# A minibinder against a phage major tail protein

A glutamate in a surface loop stood out at this site, with side chains from each of the starting binder's contacting helices gathered around it. It belonged to the target, a TP901-1 family phage major tail protein from Listeriaceae, and the binder was a helical miniprotein of 94 residues. All structures and binding outcomes described here were computed, not measured.

Target sequence: MPTQTGFVVNAKTEYEIAELVESIESAEWLPLAGGIQEIKPSSEEEVDETAYYDGGGSKTKDVTGVSESYDVSGHRKYGDKAQDLIAGMFRKTGDNRKLYFKVKQVDGVTAQGIATASEIIPFGGAAETKGEFSVKISFDETPEEVAAP

Starting binder: NNSKRPLSPAERLRLADTILALFRILRANGNSSDVRIPVAIPLYKISRRLSPEDRRFFFEIIEELRRNAGASDEELDRILLDLLREHERAARSQ

That glutamate was target Glu22. Each trial made one substitution in the template, meaning the best design so far, and was judged against it.

## Helix 2 and the patch around target Leu20

Trial 1 put leucine in place of Ile37, and the binder was predicted to grip the target worse. From helix 2, the isoleucine had rested against target Leu20 and Asp95. Leucine kept both and also reached Asn96, so the contacts did not explain the decline. The template kept Ile37.

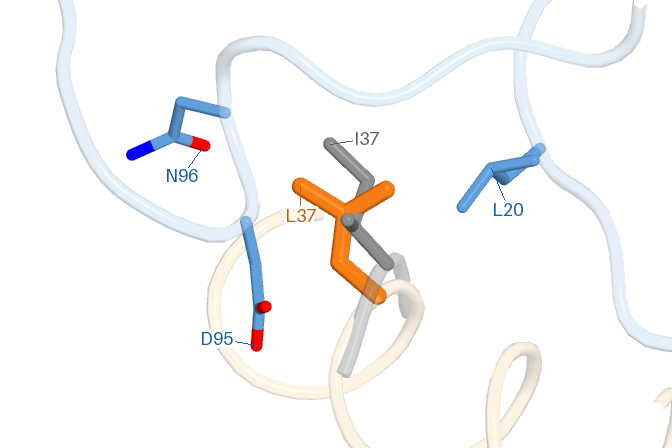
Leucine (orange) in place of binder Ile37 (gray), with target Leu20, Asp95 and Asn96 in blue. Only one of the repeated predictions is pictured each time, with dashes for its possible hydrogen bonds; the description keeps to bonds found in a majority of the models.

In trial 2, valine in place of Ile41 seemed to leave modelled complex formation about the same. The isoleucine, in helix 2, had nestled among target Leu20, Asp95, Lys98 and Ile114. Valine, one carbon smaller, only grazed them, and binder Arg48 stopped packing against target Glu141. This partly hydrophobic patch apparently tolerated a looser fit, but with no clear gain, Ile41 stayed.

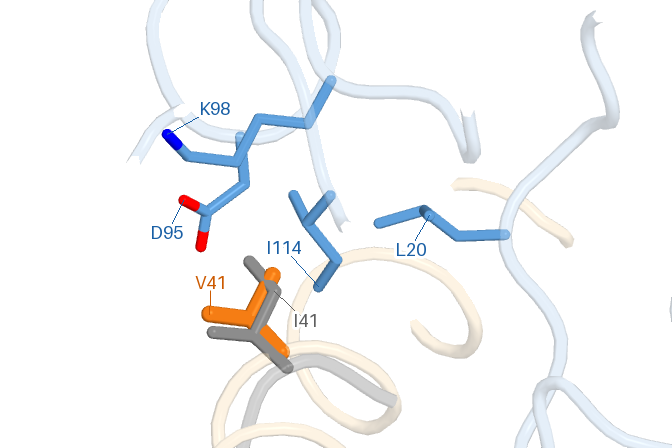
Valine in place of binder Ile41, with target Leu20, Asp95, Lys98 and Ile114.

Trial 3, with lysine in place of Ala40, had far lower predicted affinity than the template. The alanine had held its methyl group against target Leu20 and Val21, whereas the lysine variant could not be placed on the target with confidence. Helix 2 probably lay too close to the target here to admit a long, charged side chain. Ala40 was retained.

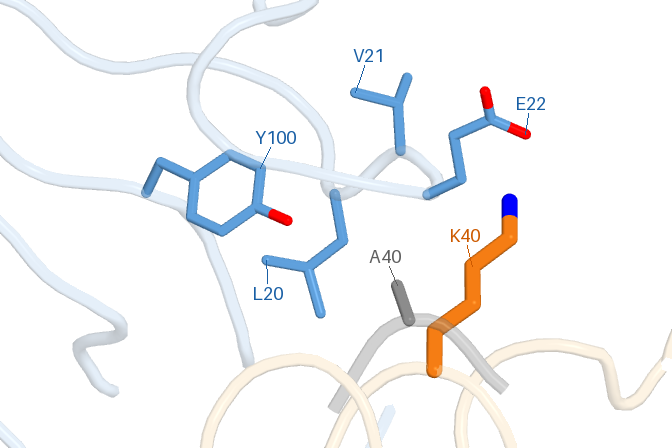
Lysine in place of binder Ala40, with target Leu20, Val21, Glu22 and Tyr100.

## Helix 3 and the binder's N-terminus

With histidine in place of Phe59, the binder in trial 4 was expected to hold the target better. The phenylalanine, in helix 3, had leaned on target Glu25. Histidine preserved that contact and added a hydrogen bond to target Ser23. A ring with nitrogen atoms plausibly suited this polar stretch better than a purely hydrocarbon one. The His59 design became the template.

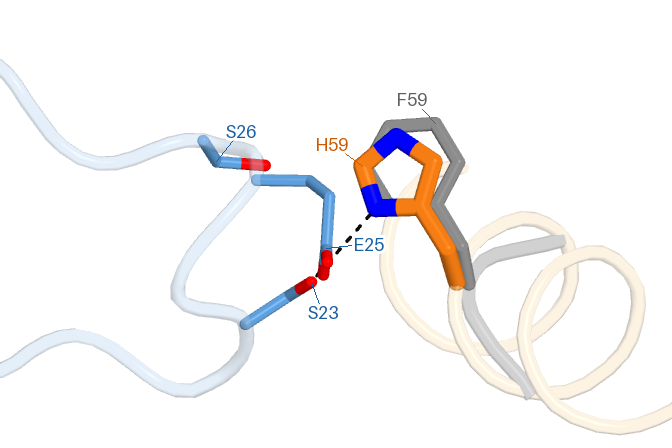
Histidine in place of binder Phe59, with target Ser23, Glu25 and Ser26.

In trial 5, proline in place of Asn2 appeared to have little effect on computed complex formation. Neither residue made a lasting contact with the target from the N-terminal loop, so stiffening the backbone there probably had little to act on. The substitution was not carried forward.

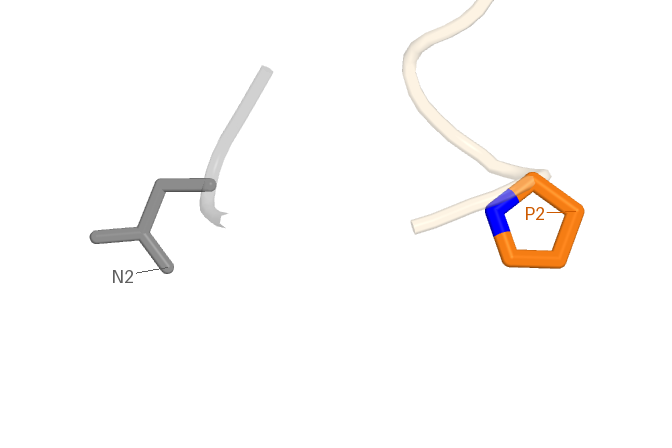
Proline in place of binder Asn2, with the old binder laid onto the new pose and no target residue near enough to draw.

## The target's glutamates and the binder's periphery

Trial 6 placed asparagine in place of Leu43, and predicted affinity fell far below the template's. The leucine, in helix 2, had lain against target Glu22, and no reliable binding arrangement emerged without it. Glutamate has a nonpolar stem beneath its charge, which leucine can cover. The polar amide of asparagine was probably a poor replacement for that surface. Leu43 stayed.

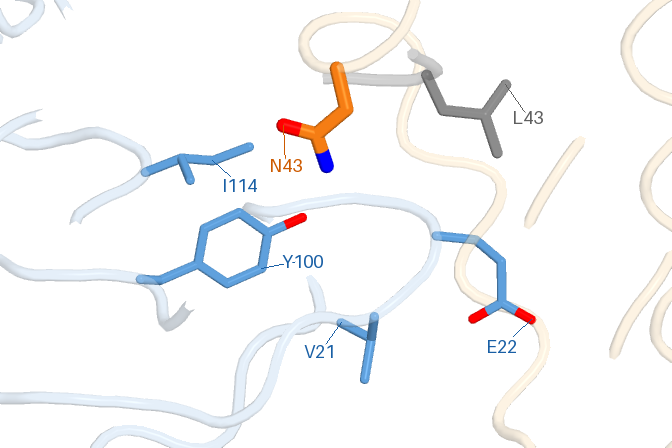
Asparagine in place of binder Leu43, laid onto the earlier design's pose, with target Val21, Glu22, Tyr100 and Ile114.

With glycine in place of Ala10, the modelled grip in trial 7 was about the same. This helix 1 position had no steady contact with the target before or after. Glycine tends to weaken helices, but no such cost was evident in the result, and the template was unchanged.

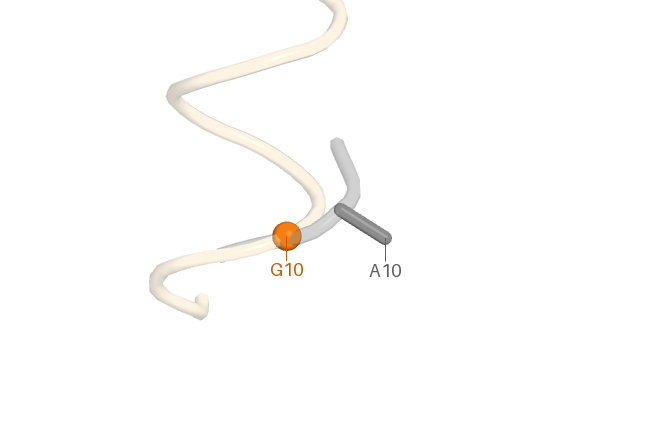
Glycine in place of binder Ala10, with no target residue near enough to draw.

In trial 8, phenylalanine in place of Arg48 was predicted to strongly disfavor complex formation. From helix 2, the arginine had packed against target Glu141 and Glu144, formed a salt bridge with Glu141 and hydrogen-bonded to the backbone of Thr142. Phenylalanine kept only the packing against Glu144, while binder Tyr44 lost its own packing there. This acidic edge evidently suited a positive charge and hydrogen-bond donors, neither of which a phenyl ring supplies. Arg48 was kept.

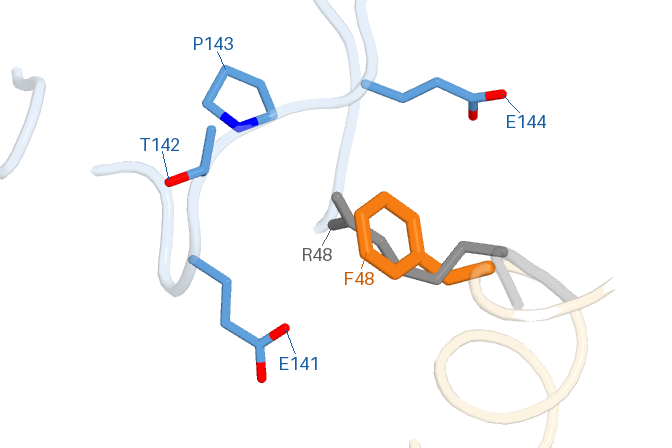
Phenylalanine in place of binder Arg48, with target Glu141, Thr142, Pro143 and Glu144.

Trial 9, with tryptophan in place of Leu26, gave lower computed affinity. The leucine had reached from helix 1 to sit against target Glu22, but the larger tryptophan only brushed it. The broad, rigid indole may have been unable to settle into the same space. The template retained Leu26.

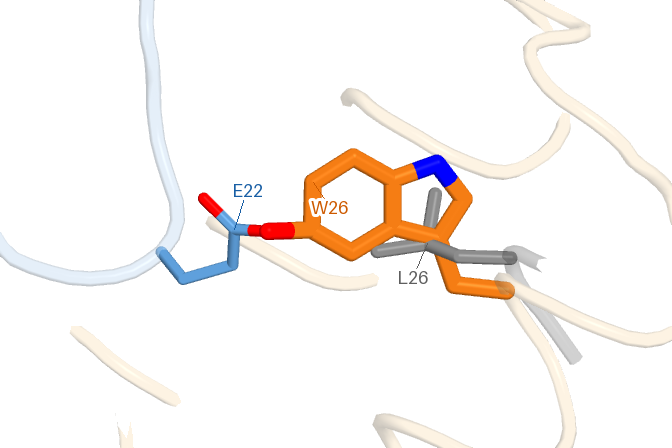
Tryptophan in place of binder Leu26, with target Glu22.

With aspartate in place of Gly70, the binder in trial 10 was predicted to hold on about as well as before. Neither residue engaged the target consistently from this loop, so the new negative charge probably lay too far from the acidic site to matter. Gly70 remained.

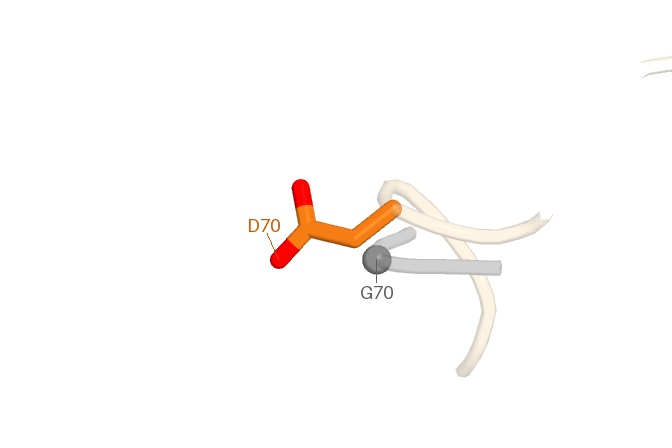
Aspartate in place of binder Gly70, with no target residue near enough to draw.

## Around target Asp95 and Glu22

In trial 11, lysine in place of Pro38 seemed to favor modelled complex formation. The proline, in helix 2, had scarcely reached target Asp95, whereas lysine formed a salt bridge with it. Binder His59 also gained packing against target Ser26, and binder Ile37 recovered the contact with target Leu20 seen in the starting design. Charge pairing was the likely benefit, although removing a proline may also have steadied the helix. This design, carrying Lys38 and His59, became the template.

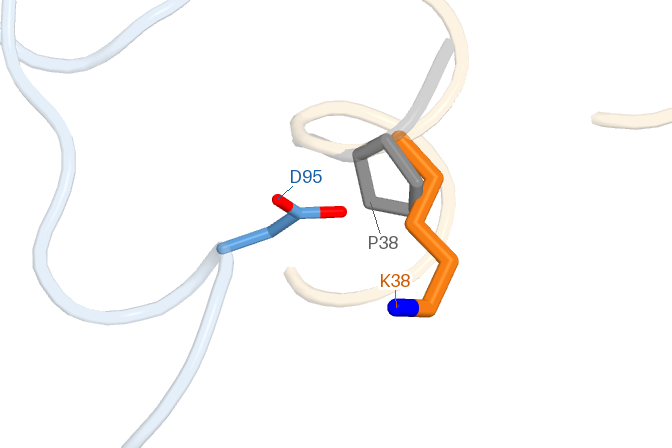
Lysine in place of binder Pro38, with target Asp95.

Trial 12 repeated asparagine in place of Leu43 on the new template, and predicted affinity was again far lower. Leucine had still been resting on target Glu22, and the variant again had no trustworthy placement. The added salt bridge at Lys38 apparently could not make up for losing this nonpolar side chain, which stayed in the template.

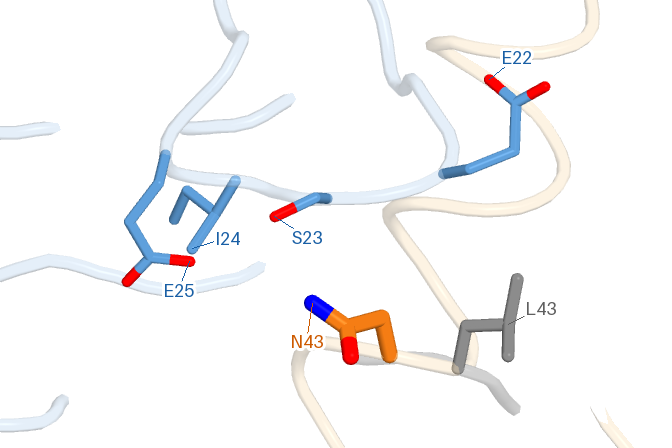
Asparagine in place of binder Leu43, laid onto the earlier design's pose, with target Glu22, Ser23, Ile24 and Glu25.

With glycine in place of Asn31, the expected grip in trial 13 was little changed. This loop position made no persistent target contact with either residue. Binder His59 lost its packing against target Ser26, which suggested that this contact alone counted for little. The template kept Asn31.

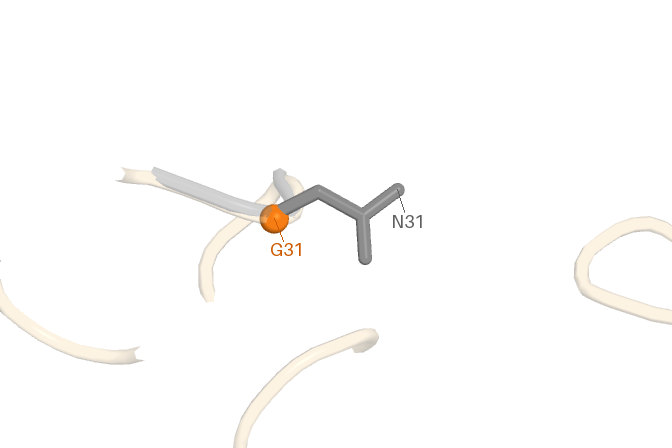
Glycine in place of binder Asn31, with no target residue near enough to draw.

In trial 14, isoleucine in place of Leu26 left predicted complex formation roughly unaffected. Isoleucine still lay against target Glu22, while other contacts shifted. Binder Phe23 and Arg66 gained packing against Glu22, as did Lys38 against target Asp95. Meanwhile, binder Arg36 lost its packing against target Val21 and Glu22, and binder Ile37 lost target Leu20. These changes may have cancelled out. Taken with the tryptophan trial, the result suggested that size mattered more here than branching. Leu26 stayed.

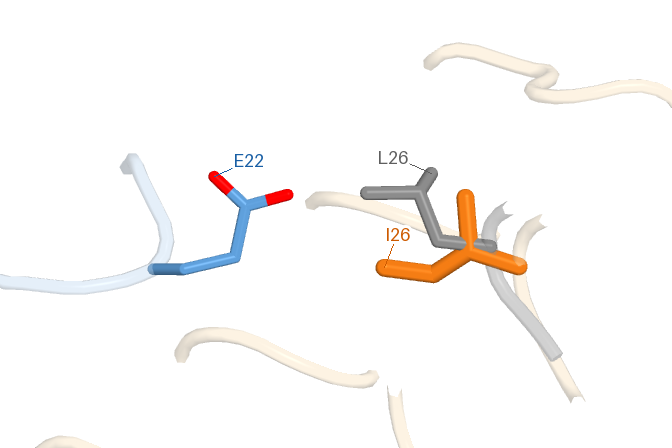
Isoleucine in place of binder Leu26, with target Glu22.

Trial 15, with tryptophan in place of Ile41, had far lower computed affinity than the template. Tryptophan kept the contacts with target Lys98 and Ile114 and reached Asp140, but gave up Leu20 and Asp95. Because valine had loosened those same contacts at little cost, excess bulk was the likelier cause. The substitution was dropped.

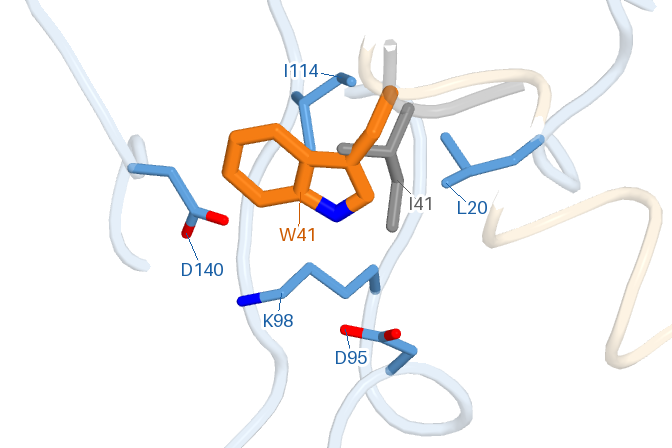
Tryptophan in place of binder Ile41, with target Leu20, Asp95, Lys98, Ile114 and Asp140.

## The whole interface

The best design came from trial 11, with lysine in place of Pro38 and histidine in place of Phe59. It was predicted to bind far better than the starting design, and its interface was modelled with confidence.

Final binder: NNSKRPLSPAERLRLADTILALFRILRANGNSSDVRIKVAIPLYKISRRLSPEDRRFFHEIIEELRRNAGASDEELDRILLDLLREHERAARSQ

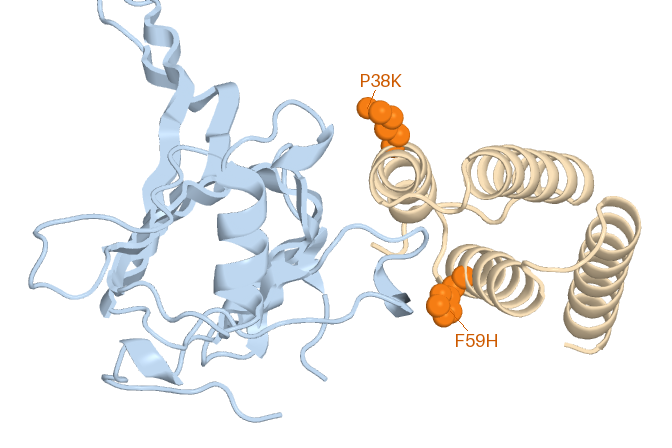
The final complex, with the target in pale blue, the binder in pale orange, and binder Lys38 and His59 as orange spheres.

The predictions favored a closely fitted nonpolar center on binder helix 2: a small residue at position 40, a modest branched side chain at 41, isoleucine over leucine at 37, and leucine at 43 against target Glu22. Position 26 in helix 1 accepted either leucine or isoleucine. Binder Tyr44 lay against target Ile24, Tyr100, Gly113 and Ile114 and hydrogen-bonded to Glu144, though it was never varied.

Around that center, the predictions favored positive charges and hydrogen-bonding groups, with binder Lys38 facing target Asp95, Arg48 facing Glu141, and His59 facing Ser23. Binder Arg36, Arg55 and Arg66 also formed salt bridges with target glutamates, but their contributions went untested. Substitutions away from the interface made little difference. The changes to avoid, as modelled, were tryptophan's bulk at 26 or 41, a long charged side chain at 40, a polar amide at 43, and a nonpolar ring in place of Arg48.